The surface this nanobody covered was a short, largely hydrophobic helix and the loops around it, on a phage tail assembly protein from Mailhella. Every structure and binding effect described here was computed, and none was measured.

Here is the target: MNDVTPVTVTLNYPVQFGDELVTELKFTRRVRFSDMVDASAGALSMGDMARIIGRLTGQDRQVIMRLEGDDIARVMEAATPFLGSGRTTGE

And the starting binder: QVQLQESGGGLVQAGGSLRLSCTASGRNVDWEFWGWFRQAPGKDREFVAAIWYYWEHKDNAGSVKGRFTISRDNAKNTVYLQMNSLKPEDTAVYYCAAMVQIHHHMAQIGFYWGQGTQVTVSS

Predicted structure:
Amino acid sequence: MNDVTPVTVTLNYPVQFGDELVTELKFTRRVRFSDMVDASAGALSMGDMARIIGRLTGQDRQVIMRLEGDDIARVMEAATPFLGSGRTTGE
Amino acid sequence: QVQLQESGGGLVQAGGSLRLSCTASGRNVDWEFWGWFRQAPGKDREFVAAIWYYWEHKDNAGSVKGRFTISRDNAKNTVYLQMNSLKPEDTAVYYCAAMVQIHHHMAQIGFYWGQGTQVTVSS
């Protein structure tokens, strides 16, 4: 199933990680059950989310943990379609 | 508030079959996907199989492809793992797990684990 449209989030506050300045996060695939192997029980923590979003974007979890300002909310919003079945529940 | 209960584990001869079941409680949650992980002694926990709750899509780890089949019965809130052609290396604790939407408009996700069921494959 390759019906998810990639989403790129251009960061308002780029993140320096090692020698790389990360200016964007790109989501190209839906979450797989295997991405959850180290998830905590219950509601996912910020640490859980950082690991999962890192896997979906190909970035180290520390890049996700260092997001600043409105980039935190923007990245979390962008990630939502990639974290589930793609089914829209009622509005 | 989500609880998962596994059953069906046990001792089986190599080449044999077992069927694991996992029944979920938590009637007021939106289920996204279900599946199984396993952990052999001294090894990291690994993915086995998964199925979407609302879609016919399934996924299996390469090491069990063609031998294990995941299925679901949504009316019973139950997921099954049919394990055929079992090998000693399939010996592990098998964990049922599920991903759920806790609150639809908040994009709040929960992940829940069963307590595990032992599968032992003797040679």

Numbering runs sequentially along each chain, without an antibody scheme. At the start, the target's F33 sat among the binder's F33, F37, F47, A50, A97 and F111. The binder's CDR3 followed the target loop from G42 to L44, while CDR1 and CDR2 reached the loop around S85.

We begin with I109R in CDR3, which was flagged for a predicted gain in affinity. The isoleucine had rested against target L44, sharing a backbone hydrogen bond with it. Arginine kept both contacts and also reached target L83, so its extra length probably helped, although binder E32 lost a hydrogen bond to target S85. The substitution was kept.

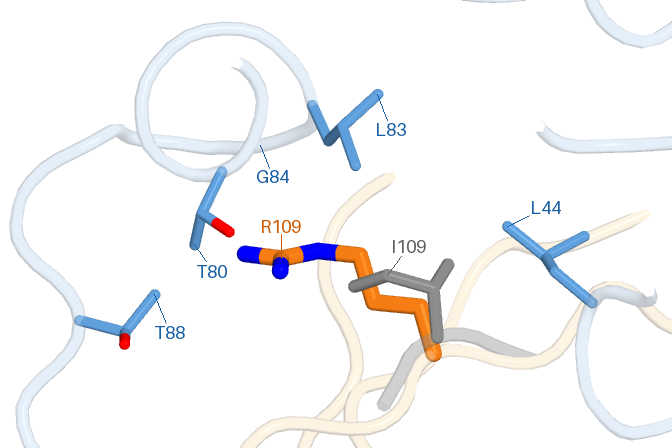
I109R, with the old side chain in gray, the new one in orange, and target residues including L44, L83 and G84 in blue. Only one of the repeated predictions is pictured each time, with dashes for its possible hydrogen bonds; the description keeps to bonds found in a majority of the models.

With M99Y on the binder, predicted affinity increased relative to the best design so far. This CDR3 methionine had touched target M36 and L44. Tyrosine lay against target V31, M36 and L83 and hydrogen-bonded to the L83 backbone. A ring tipped with a hydroxyl seemed well suited to a greasy patch edged by exposed backbone, and it was carried forward.

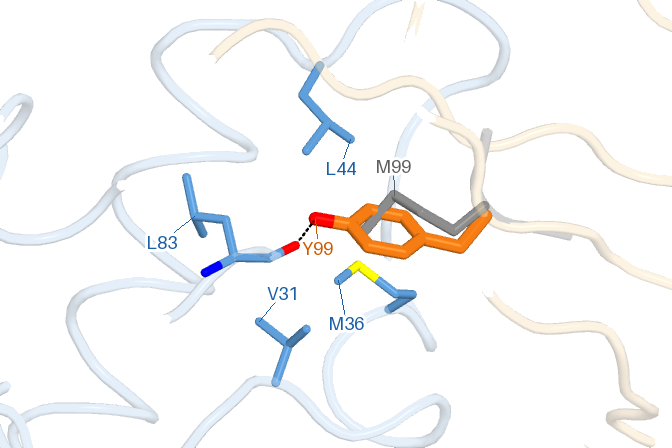
M99Y beside target V31, M36, L44 and L83.

Under Y99L+G110E, modelled affinity moved sharply downward. Leucine could not supply the hydroxyl that bonded to target L83, and glutamate added a charged side chain where glycine had grazed target G42, A43 and L44. No reliable complex emerged, so this design could not separate the two effects.

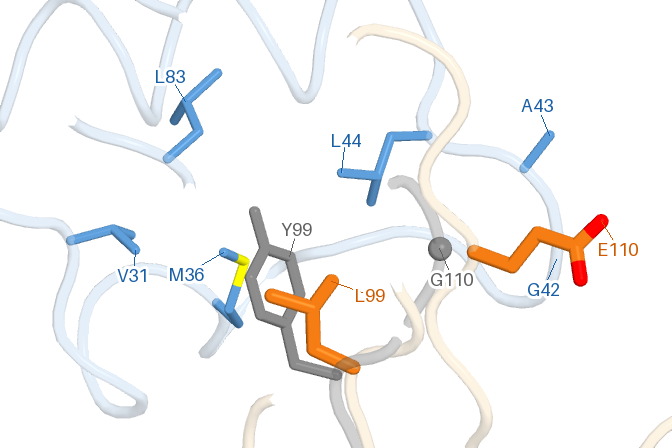
Y99L+G110E with target M36, L83 and G42 to L44.

With W52Y in CDR2, the predicted interaction was essentially undisturbed. Tyrosine leaned on target S85 as tryptophan had, adding a hydrogen bond to its backbone, while binder Y54 met target R87. The extra contacts brought no clear benefit, and the substitution was set aside.

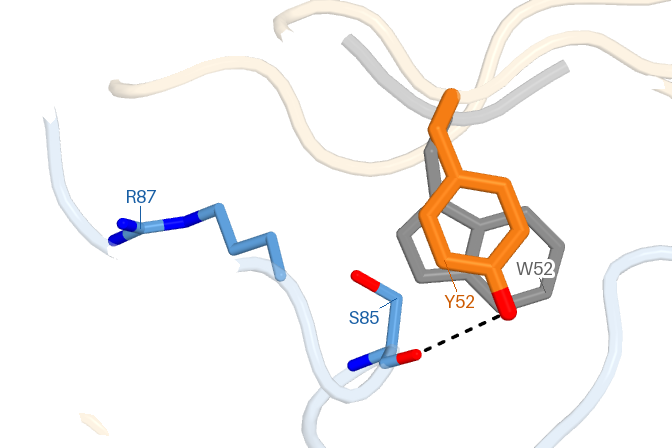
W52Y near target S85 and R87.

What R109I did, basically, was reduce predicted binding. Going back to isoleucine preserved the contacts with target L44, but gave up target L83, which arginine by now both touched and hydrogen-bonded at the backbone. That supported the idea that reach mattered here, and arginine stayed.

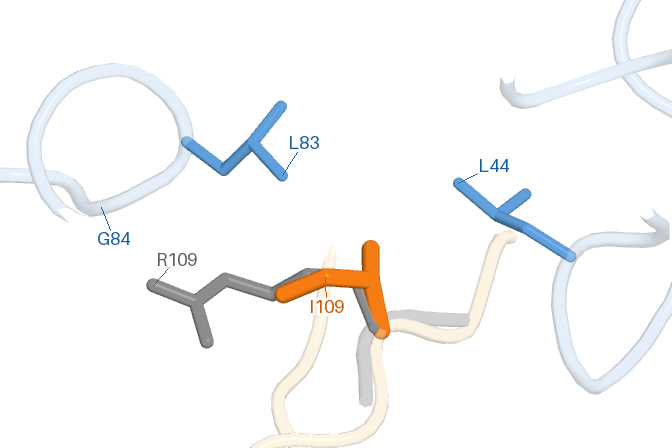
R109I alongside target L44, L83 and G84.

Had the binder taken on H57V+G110N, the expected result would have been a large loss of binding. The CDR2 histidine had only brushed target M1, and the glycine the target's G42 to L44. The design could not be placed with confidence, and those faint contacts did not explain why.

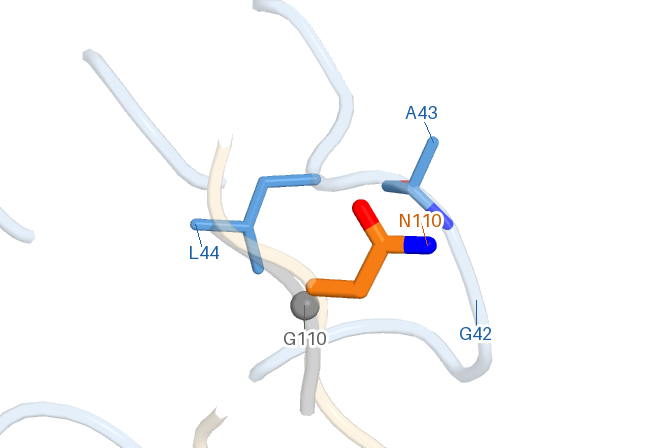
G110N next to target G42, A43 and L44.

Y54R, in CDR2, was flagged as making little difference to predicted affinity. Tyrosine had lain against target T88 and T89, whereas arginine only skimmed T88. That packing near the target's tail apparently contributed little, and the best design so far stood.

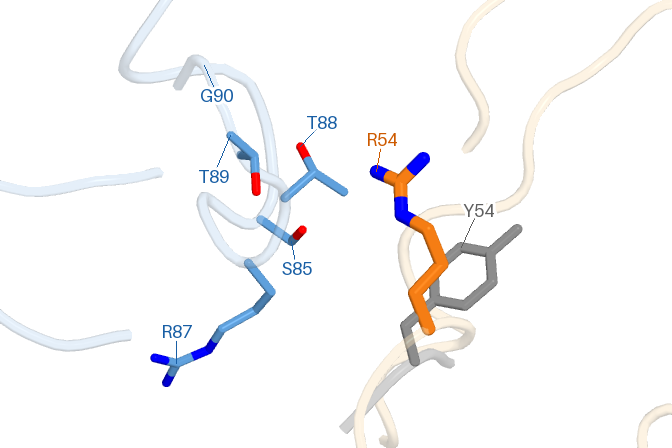
Y54R with target R87, T88 and T89.

With A97W on the binder, computed affinity fell far below the best design so far. The alanine, at the base of CDR3, had sat directly against target F33. Tryptophan probably filled the space that ring needed, though there was no dependable bound structure to check.

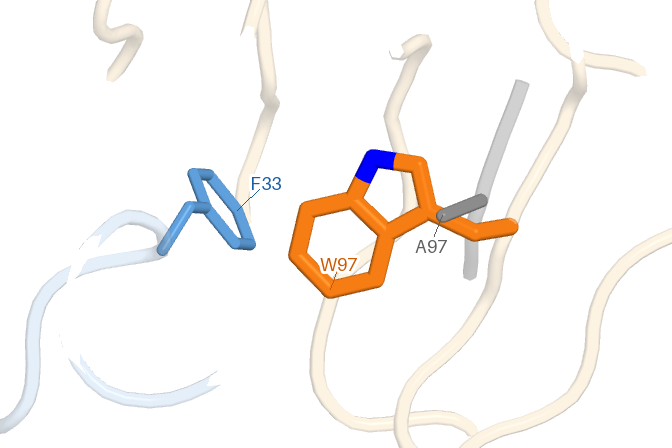
A97W beside target F33.

Under Y54I+Y112I, predicted affinity dropped steeply. Binder Y54 had covered target T88 and T89, and Y112 in CDR3 had covered target G42. Branched isoleucines may have been poor stand-ins for flat rings, but the binding arrangement became uncertain, and neither substitution could be blamed alone.

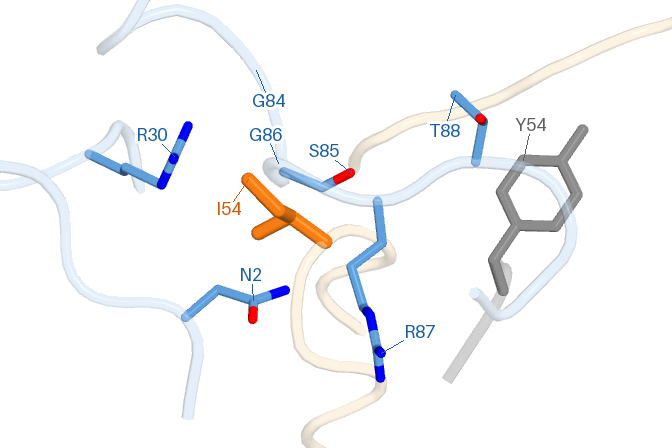
Y54I laid onto the earlier design's pose, with the target loop from G84 to T88.

Due to W34A+W52Y+M106V, the modelled interaction was reinforced. This time binder Y52 left target S85, settled against target R32 and hydrogen-bonded to the backbone of target F33. Position 34 in CDR1 hardly met the target before or after, and position 106 in CDR3 had no lasting contact. The neighbours shifted too, with binder Y99 taking over packing on target L44 from R109. Since W52Y alone had been neutral, the gain presumably involved its companions, perhaps through room freed by the smaller alanine. All three were kept.

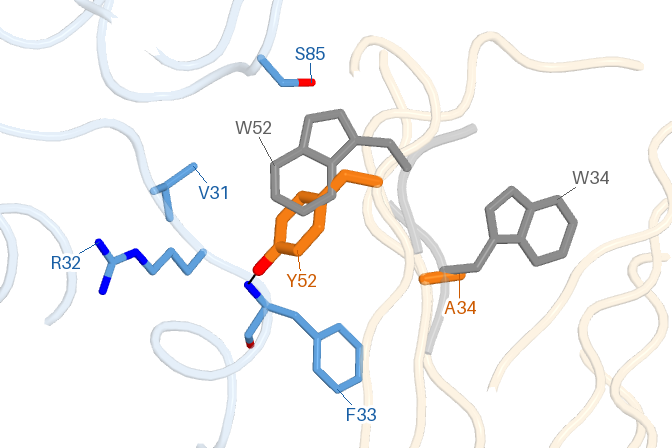
W52Y+W34A with target V31, R32, F33 and S85.

What E32T+W55F+R109L did was greatly reduce predicted binding. In CDR1, glutamate had hydrogen-bonded to both the side chain and backbone of target S85, while the shorter threonine merely touched it. Binder position 55 slid from target M1 to N2, and leucine at 109 exchanged contact with target L83 for a backbone bond to L44. The losses at S85 and L83 were both plausible causes.

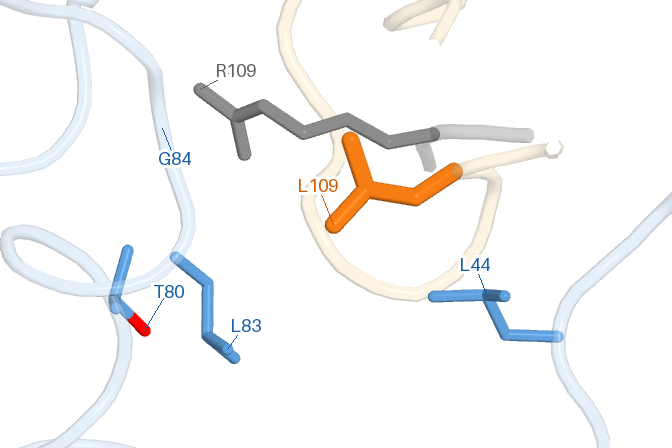
R109L among target L44, T80, L83 and G84.

Were the binder to take on F33I+G110E, the prediction went, binding would improve. The binder's phenylalanine in CDR1 had spread over target V31, R32, F33 and M36, whereas the smaller isoleucine touched target F33 and S85. Glutamate at 110 rested against target G42 and A43, which glycine had scarcely reached, so any contribution from it looked like packing rather than charge pairing. Neither substitution could claim the credit alone, and both were carried forward.

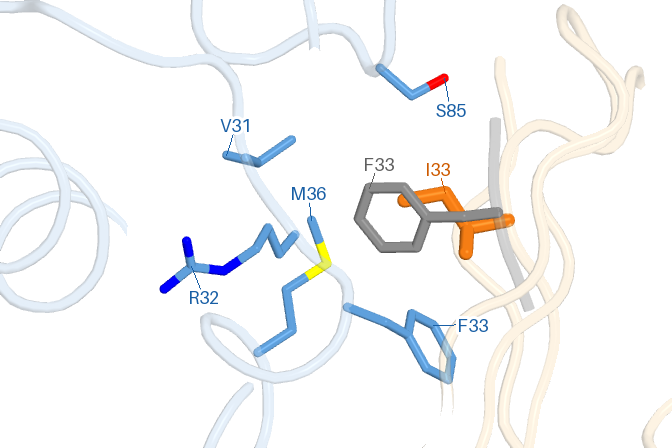
F33I on the binder, with target V31, R32, F33, M36 and S85.

G35A+Y99E was flagged for a large predicted loss of affinity, with no trustworthy complex to inspect. Glutamate would have put a charge beside the hydrophobic target M36, where tyrosine had packed. Alanine in CDR1 would have added bulk where glycine just reached target F33. Either could have done the damage.

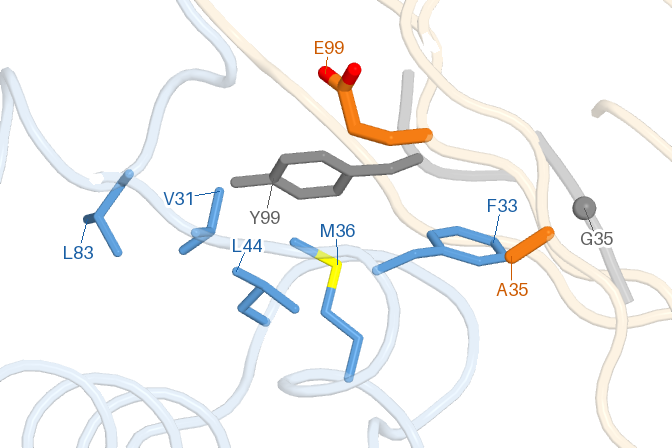
Y99E+G35A laid onto the earlier design's pose, with target F33, M36 and L83.

With Y99L alone on the binder, predicted affinity decreased greatly relative to the best design so far. Leucine still touched target M36, but the hydrogen bond to the target's L83 backbone disappeared, and binder E32 let go of target S85. So hydrophobic contact alone seemed insufficient here. Looking back, Y99L was also the likelier culprit in Y99L+G110E.

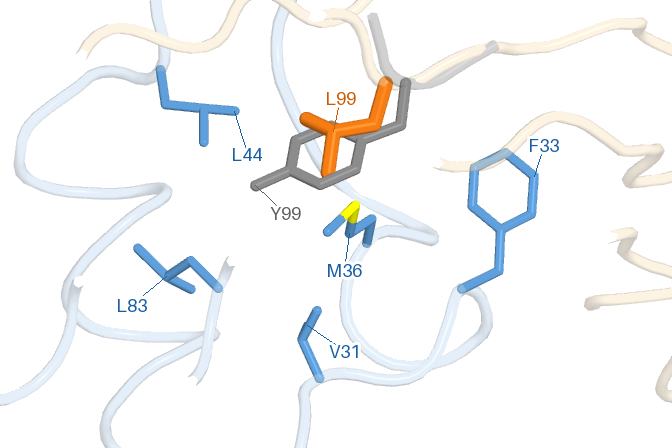
Y99L amid target V31, F33, M36, L44 and L83.

Under W31I+E32T+Y54R, computed affinity moved far downward. Binder position 31 had no stable contact either way. Arginine at 54 left target T88 for G86 and formed a salt bridge with target E91, yet threonine at 32 again lost the hydrogen bonds to target S85. Both designs containing E32T had fared badly, which made it a suspect without isolating it.

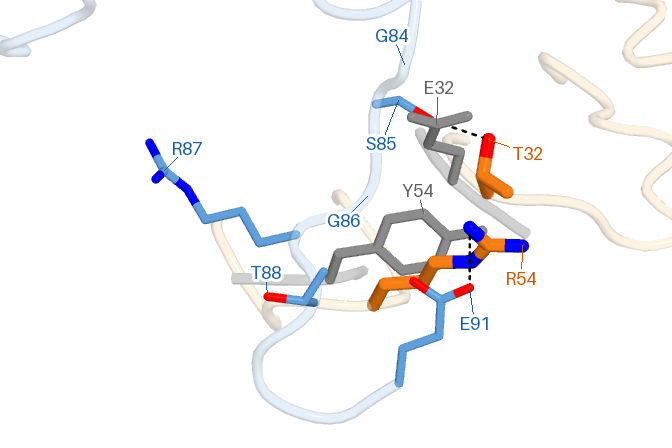
Y54R+E32T with target S85, G86, T88 and E91.

With H104G in CDR3, the modelled interaction was left about as it was. Neither histidine nor glycine held a steady contact with the target, so there was presumably little to lose. The substitution was not adopted.

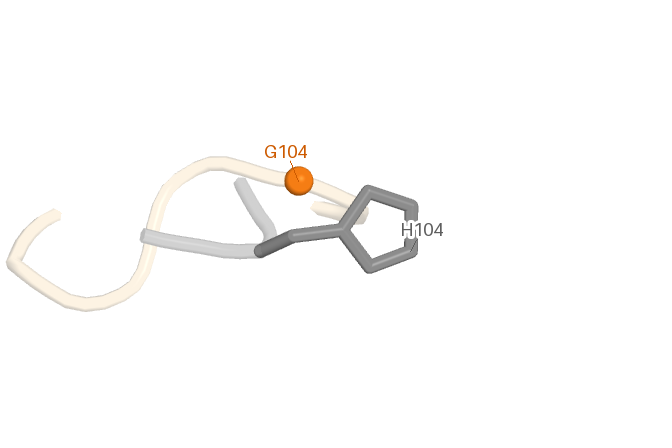
H104G, with no target residue close enough to be drawn.

What A98W did was cut predicted binding severely. This CDR3 alanine had only grazed target F33, and tryptophan found no lasting partner. Elsewhere, binder E32 packed less on target S85, and binder Y54 left target T88. The bulky ring may have disturbed the binder's own loops.

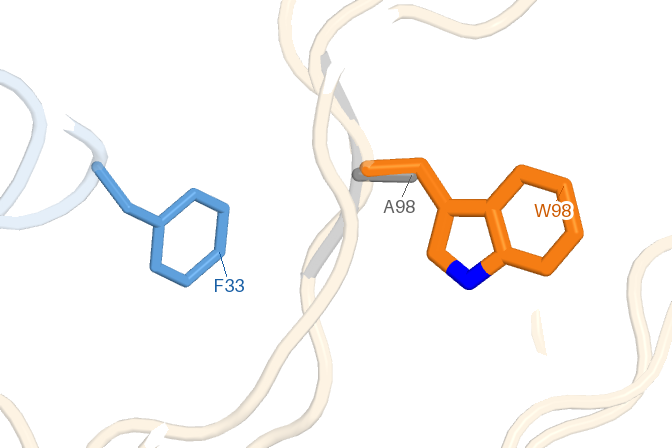
A98W near target F33.

Had the binder taken on E32R+A97M+F111M, the expected result would have been a heavy loss of binding. These substitutions reversed the charge facing target S85, enlarged the alanine against target F33, and removed the CDR3 ring that had lain on target F33, M36 and A39. Each was a plausible cause, and no convincing bound structure remained to distinguish them.

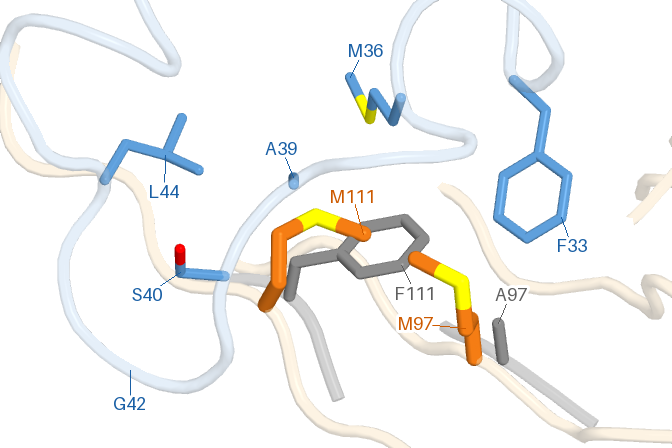
F111M+A97M with target F33, M36, A39 and G42.

A98F was flagged for a steep fall in predicted affinity. Phenylalanine, like alanine, hardly reached target F33, and binder Y54 again left target T88. Those contacts did not explain so large an effect, but two aromatic residues failing here suggested a lack of room within the binder.

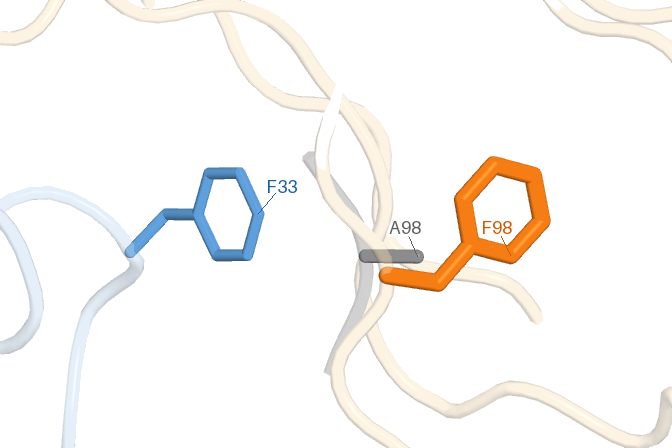
A98F beside target F33.

The best design overall therefore carried F33I+W34A+W52Y+M99Y+M106V+I109R+G110E. It was predicted to bind far better than the start, with a confidently modelled interface.

Here is its sequence: QVQLQESGGGLVQAGGSLRLSCTASGRNVDWEIAGWFRQAPGKDREFVAAIYYYWEHKDNAGSVKGRFTISRDNAKNTVYLQMNSLKPEDTAVYYCAAYVQIHHHVAQREFYWGQGTQVTVSS

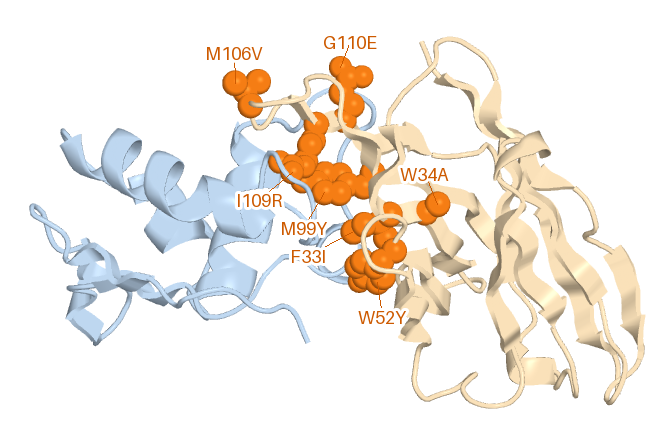
The whole final complex, with the target in pale blue, the binder in pale orange, and side chains that differ from the start as orange spheres.

So what did this target want? The predictions favored a hydrophobic pocket around target F33, built from binder I33, F37, F47, A50, A97 and F111, with binder W113 covering target V37 and A41. Around it, they favored hydrogen bonds to the target's backbone, from binder E32 to S85, Y52 to F33, Y99 to L83, F111 to G42 and W113 to A39.

The clearest individual preferences in the binder were tyrosine at 99, offering both a ring and a hydroxyl, and arginine over isoleucine at 109, although that arginine was no longer among the final design's steady contacts. Glutamate at 32 looked worth preserving, while I33, A34, Y52, V106 and E110 brought predicted gains only in combinations. Binder positions 54 and 104 each tolerated a substitution without benefit. The predictions argued against bulky rings at 97 or 98, against replacing Y99, and, less directly, against giving up the hydrogen bonds to target S85, even for a new salt bridge at the rim.